# Nanobody variants against a Rieske domain-containing protein

The nanobody covered a patch of strands, neighbouring loops and a bit of helix on a Rieske domain-containing protein from Alcanivoracaceae. This surface mixed nonpolar side chains with charged ones. All the structures and binding outcomes described here came from computation, not from measurement.

Target sequence: MTRGAFLFQRLLRLDQLHDGLKARFRLGRHELLLVCVGTEVFILDARCPHAGADLGRGSLSGYQLRCPGHGQTFDVRAGGRAGQPARYPVVYDGQWLGVEL

Starting nanobody: QVQLVESGGGLVQPGGSLRLSCVASGFNFSSYTNASMGWFRQAPGKEREGLSLIRLDSSGRTSYSDSVKGRFTISRDNAKNTVYLQMNSLKPEDTAVYYCVALILRGGSLTTYWGQGTQVTVSS

Structure prediction before any mutation:
Amino acid sequence: MTRGAFLFQRLLRLDQLHDGLKARFRLGRHELLLVCVGTEVFILDARCPHAGADLGRGSLSGYQLRCPGHGQTFDVRAGGRAGQPARYPVVYDGQWLGVEL
Amino acid sequence: QVQLVESGGGLVQPGGSLRLSCVASGFNFSSYTNASMGWFRQAPGKEREGLSLIRLDSSGRTSYSDSVKGRFTISRDNAKNTVYLQMNSLKPEDTAVYYCVALILRGGSLTTYWGQGTQVTVSS
Repeated sequence: MTRGAFLFQRLLRLDQLHDGLKARFRLGRHELLLVCVGTEVFILDARCPHAGADLGRGSLSGYQLRCPGHGQTFDVRAGGRAGQPARYPVVYDGQWLGVEL
Repeated sequence: QVQLVESGGGLVQPGGSLRLSCVASGFNFSSYTNASMGWFRQAPGKEREGLSLIRLDSSGRTSYSDSVKGRFTISRDNAKNTVYLQMNSLKPEDTAVYYCVALILRGGSLTTYWGQGTQVTVSS
């Protein structure tokens, strides 16, 4: 079934980004984790795919995000692959960074 | 490595005009990367404010904040890897440090680069 156009959802202003940022957002049923590594921004499912632990409570070292529940690390660049947190493509509109849901 | 260098700031009287430039290096505007460049500013004691963006692809699509729409114009020169901000009808409230930004989307992730800023002072 084809739906209409996706709707832009604001998360952060672009000027709020900084290296090491980990920010959690809830948009309806979606729980998102925004991470900033250096100048790169990734948006992932905030729930660990194994046991649903909150990845926002995990540690971030470089691109490696450690699940607080079982200690497995995920490379944020690999989001959306099997066994990895789902990836949400980043979009922007004016000064706002967000997602289309 | 991408670097952005702003220039063209200075002291100007109310009602005057100023043109800012931002030269990008380590980044080729003719790339097929999904990218935009633009301008933000920060006045003393205030949060940084987004002003304008221009797409670097063939569309050249622009956007402006309501605070500067009609007074400021963003443009680009792809051959010089340069983006400009033409600021007309300047007011004292336009006094701020002006920052260039580059936004590069690749593979669903965003990379941001910021310049060091150039001071604009509007004073009689």

At the start, the binder's CDR3 lay between target Thr39 to Phe42 and target Arg87 to Tyr92. CDR1 and CDR2 also reached target Tyr92, while the framework covered target Leu14 and Asp15. Each candidate was made by changing the binder in the running best, and was compared with it.

1. Ser36Phe replaced a CDR1 serine that hydrogen-bonded to target Tyr92 and lay against it. Predicted affinity fell sharply. The candidate had no reliable bound position, possibly because a phenyl ring could not fit where the small hydroxyl had been.

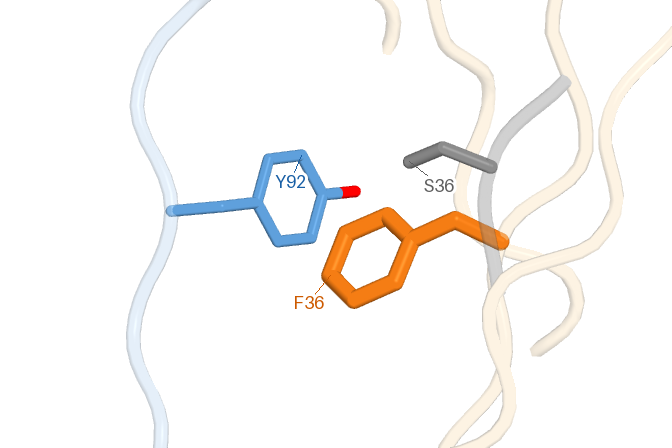
Ser36Phe beside target Tyr92, with the old side chain gray, the new one orange and the target blue. These views use one predicted model apiece and draw its polar contacts as dashes; only those that persist from model to model count as bonds in the text.

2. Gly107Asp + Ser109Ala changed two CDR3 residues, the first bonded through its backbone to target Arg87 and the second resting on target Phe42. The candidate was superior by the score and became the running best. Both new residues kept the old contacts, which left the gain unexplained and attributable only to the pair.

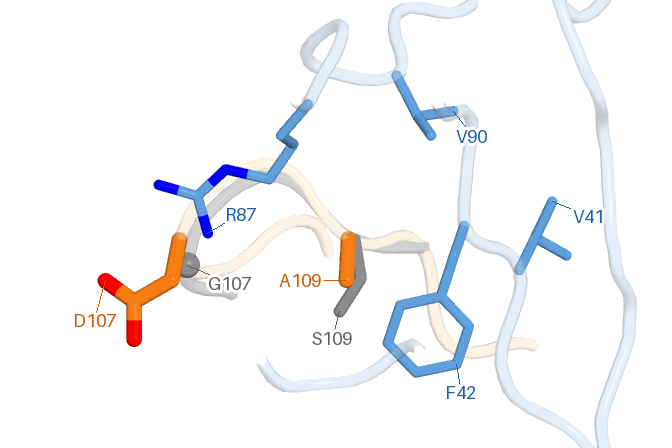
Gly107Asp + Ser109Ala with target Val41, Phe42, Arg87 and Val90.

3. Asp107Gln + Leu110Asp altered the partner of target Arg87 and a leucine that touched target Val41, Val90 and Tyr92 while pairing with the Val41 backbone. The changes were predicted to destabilize the complex greatly, and no dependable pose emerged. A carboxylate among nonpolar side chains was the likelier cause, though it was not tested alone.

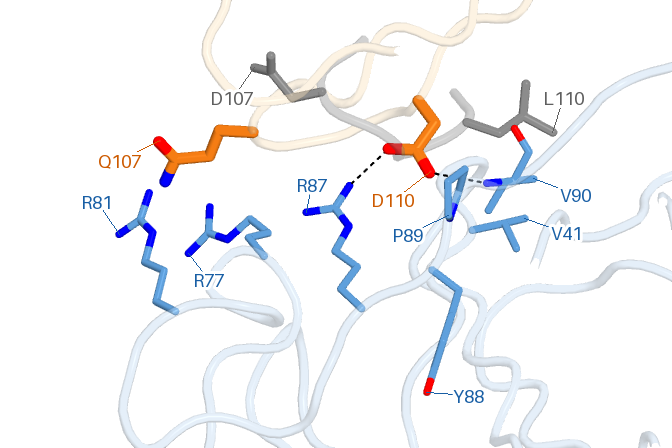
Asp107Gln + Leu110Asp amid target residues including Val41, Arg87 and Val90.

4. Asp107Gly + Ala109Pro returned to the positions touching target Arg87 and Phe42. This candidate was inferior by the score. Both contacts persisted, and binder Gly50 added a backbone hydrogen bond to target Asp15, so the contacts did not account for the drop. Altered loop flexibility may have contributed.

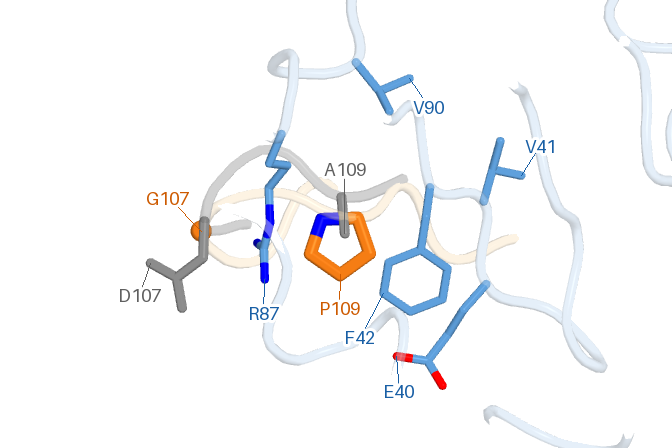
Asp107Gly + Ala109Pro with target Glu40, Val41, Phe42, Arg87 and Val90.

5. Ala109Lys lengthened the side chain resting on target Phe42 and gave it a positive charge. Predicted affinity rose, and the lysine was carried forward. It lay along target Phe42 and Glu40 and formed a salt bridge with the latter, the probable source of the gain. Elsewhere, binder Arg61 paired with target Asp93, and binder Gly50 and Ser63 reached target Asp15 and Gly94, respectively. Binder Arg48 and Thr111 lost their packing against target Asp15 and Thr39.

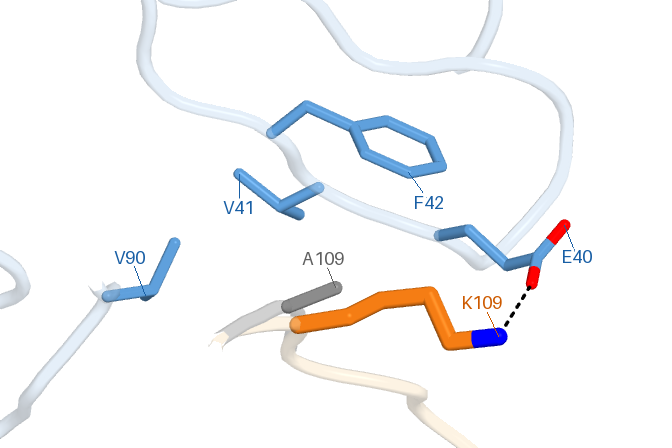
Ala109Lys with target Glu40, Val41, Phe42 and Val90.

6. Thr112Met changed a late CDR3 residue whose backbone paired with that of target Thr39. It was predicted to stabilize the complex greatly and joined the running best. Methionine kept the pairing and added further backbone hydrogen bonding to the same threonine. With no new side-chain packing evident, it may have helped by seating the main chain better.

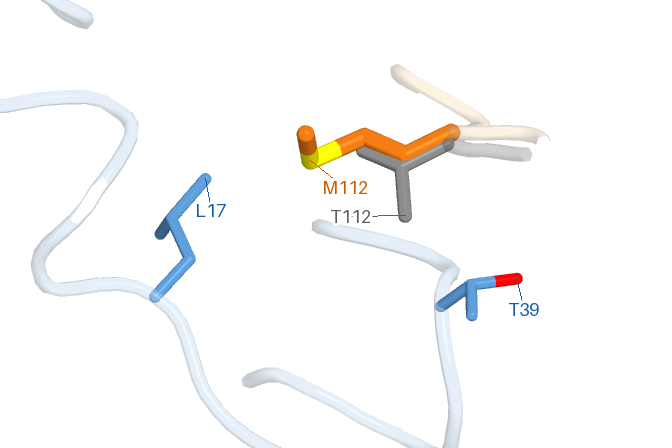
Thr112Met near target Leu17 and Thr39.

7. Lys109Ala + Thr111Pro replaced the lysine on target Glu40 and Phe42 and a threonine that only grazed target Thr39 and Glu40. The result was far inferior by the score. Alanine still met target Phe42, proline met target Glu40 and binder Trp114 reached target Thr39, but the salt bridge vanished and binder Leu110 lost its packing with target Val41. Both the missing charge and proline's constrained backbone could have mattered.

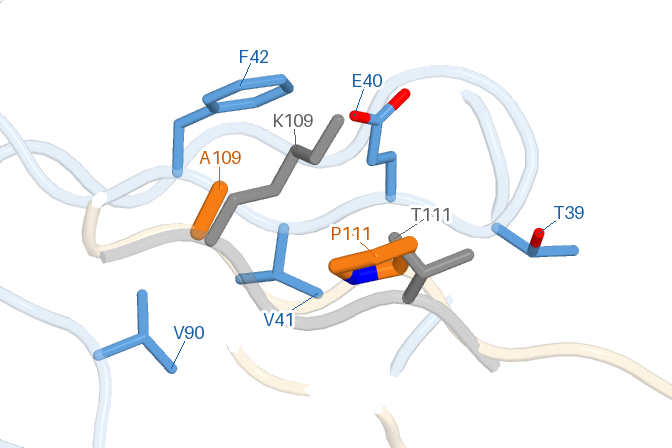
Lys109Ala + Thr111Pro with target Thr39 to Phe42 and Val90.

8. Leu53Gly removed a CDR2 side chain in only glancing contact with target Leu14, Gly94 and Gln95. Predicted affinity fell steeply, and the binder could not be placed with confidence. Such light contacts hardly explained this; glycine may instead have loosened the nanobody's own strand.

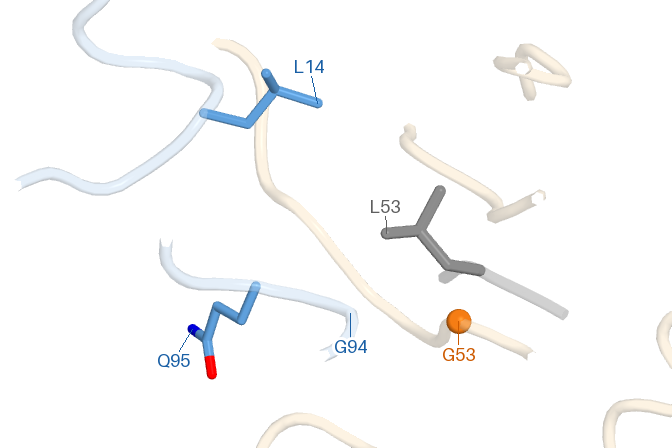
Leu53Gly facing target Leu14, Gly94 and Gln95.

9. Gly108Val added a branched side chain where CDR3 paired backbone to backbone with target Val90. A large destabilization of the complex was predicted. Valine kept the pairing and touched target Arg87 and Pro89, but binder Asp107 lost its bond to that arginine. The loop probably needed glycine's small size or conformational freedom.

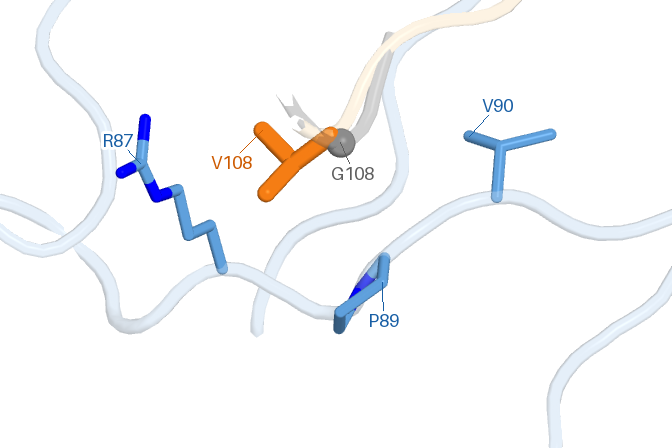
Gly108Val with target Arg87, Pro89 and Val90.

10. Lys109Pro + Thr111Leu exchanged the salt-bridge partner of target Glu40 and the threonine that brushed target Thr39 and Glu40. By the score, the candidate was far inferior. Both new residues touched target Glu40, and proline also met target Phe42, but the salt bridge was gone. Binder Asp107, Gly108 and Met112 each lost backbone hydrogen bonding to the target, suggesting that the loop had shifted.

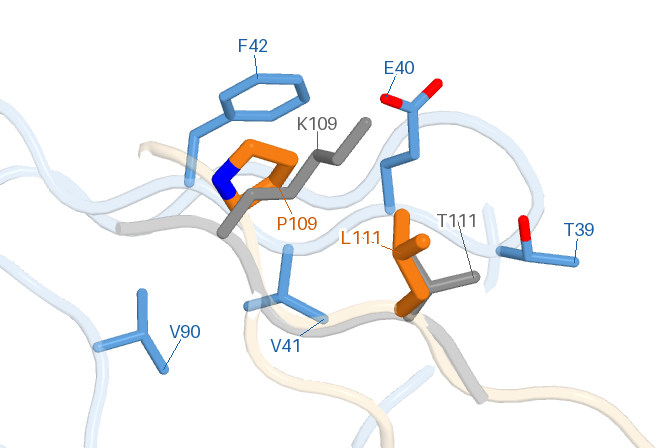
Lys109Pro + Thr111Leu alongside target Thr39 to Phe42 and Val90.

11. Ser36Ile + Asp107Gln changed the serine, by now bonded to target Tyr92 through both backbone and side chain, and the aspartate at target Arg87. Predicted affinity fell a long way, leaving no trustworthy pose. Crowding at the tyrosine would fit the Ser36Phe result, although the glutamine could have shared the blame.

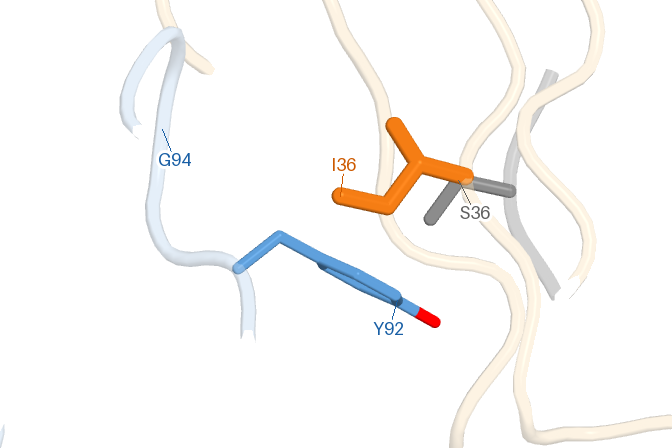
Ser36Ile beside target Tyr92 and Gly94.

12. Arg55Glu + Leu110Tyr reversed a CDR2 charge at the fringe of target Tyr92 and enlarged the leucine among target Val41, Val90 and Tyr92. The pair was predicted to destabilize the complex severely, and its docking was uncertain. Tyrosine may have been too large for the leucine's niche, but the charge reversal could not be excluded.

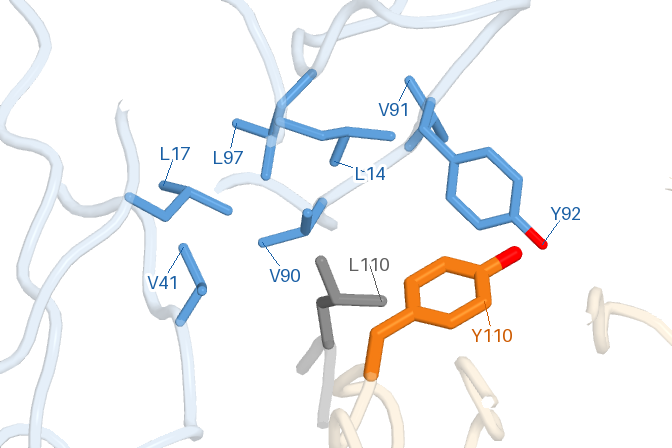
Leu110Tyr, laid onto the earlier design's pose, among target residues including Val41, Val90, Tyr92 and Leu97.

13. Leu103Tyr + Leu105Glu replaced two CDR3 leucines on target Tyr92, the first also touching target Leu14 and the second target Val90. This candidate was much inferior by the score and had no convincing bound arrangement. Added bulk, added charge or both probably disrupted the nonpolar packing around the target's tyrosine.

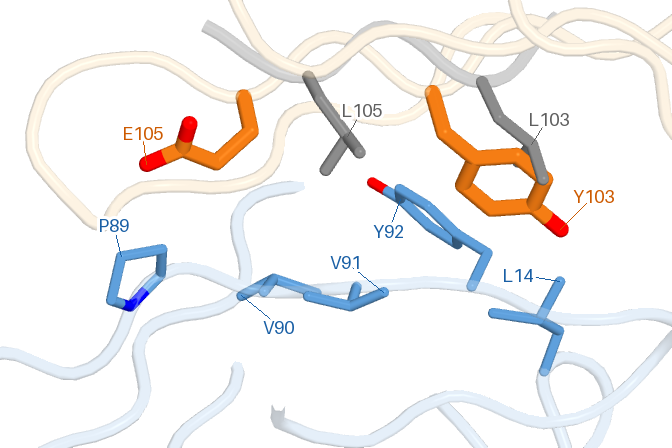
Leu103Tyr + Leu105Glu with target Leu14 and Pro89 to Tyr92.

14. Met37Val + Arg106Gly changed a CDR1 residue and a CDR3 residue, neither in lasting contact with the target. Predicted affinity rose, making this the running best. The new residues made no persistent contact either, but binder Leu105 now reached target Val91. The effect was presumably indirect, and neither change could be credited alone.

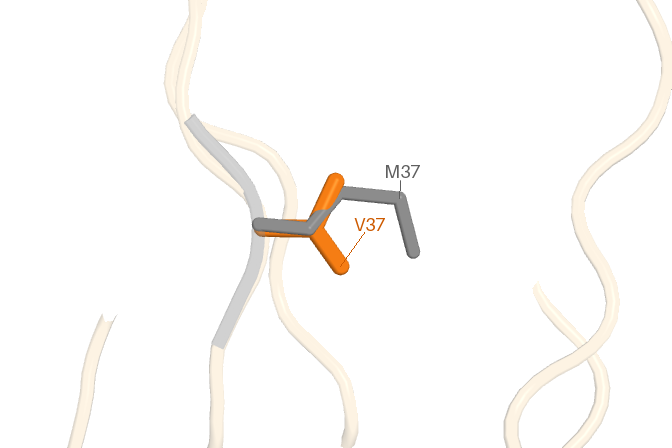
Met37Val, with no target residue near enough to be drawn.

15. Leu53Asn + Asp107Asn altered the leucine skimming target Leu14, Gly94 and Gln95 and the aspartate bonded to target Arg87. Predicted affinity was essentially unchanged, so the running best stood. Binder Asn53 hydrogen-bonded to the backbone of target Gly94 and binder Asn107 kept the bond to the arginine, while binder Leu103 left target Leu14. Gains and losses may have balanced, and a negative charge at binder position 107 appeared dispensable.

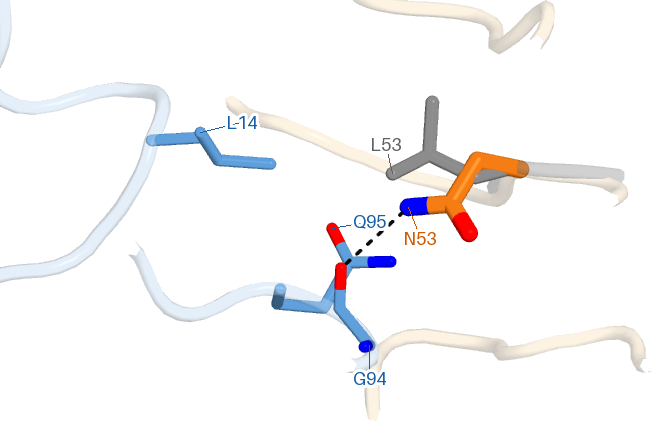
Leu53Asn facing target Leu14, Gly94 and Gln95.

16. Arg61Lys shortened the CDR2 residue that formed a salt bridge with target Asp93. The candidate was about level by the score and was not kept. Lysine held no regular contact with the target, which suggested that this bridge had contributed little.

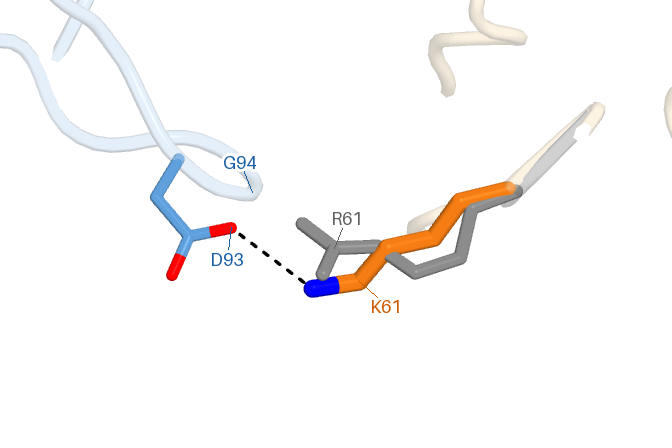
Arg61Lys near target Asp93 and Gly94.

The best design overall was candidate 14, which carried Met37Val + Arg106Gly + Gly107Asp + Ser109Lys + Thr112Met relative to the start. It was far superior to the start by the score, and its interface was predicted with confidence.

Final nanobody: QVQLVESGGGLVQPGGSLRLSCVASGFNFSSYTNASVGWFRQAPGKEREGLSLIRLDSSGRTSYSDSVKGRFTISRDNAKNTVYLQMNSLKPEDTAVYYCVALILGDGKLTMYWGQGTQVTVSS

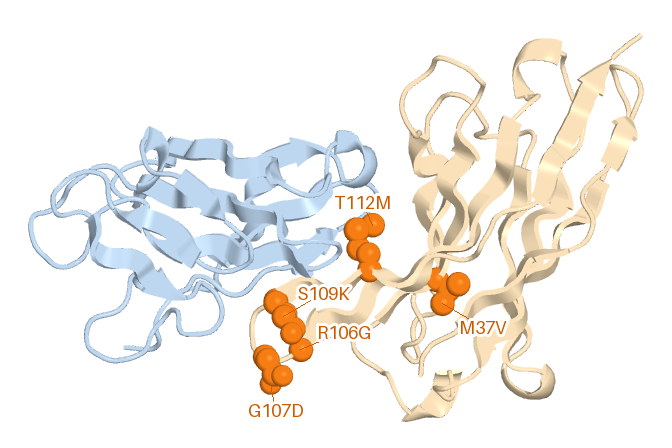
The whole final complex, with the target pale blue, the binder pale orange and the side chains that differ from the start as orange spheres.

The predictions favored a binder whose CDR3 backbone bonded to target Thr39, Val41, Arg87 and Val90, and whose side chains enclosed target Tyr92. That enclosure used a small, polar serine at binder position 36 and nonpolar leucines at 103, 105 and 110, although the leucines were tested only in paired changes. Single changes in the binder supported glycine at 108, methionine at 112 and lysine at 109, where it could lie on target Phe42 and pair with target Glu40. Binder Val37 and Gly106 were favored together. There was more latitude at binder position 61, which accepted lysine, and at 53 and 107, which jointly accepted asparagine.

The predictions argued against bulk at binder positions 36 and 108, and against glycine at 53. They also disfavored combinations that put acidic or aromatic residues in place of the CDR3 leucines, or proline at binder position 109 or 111.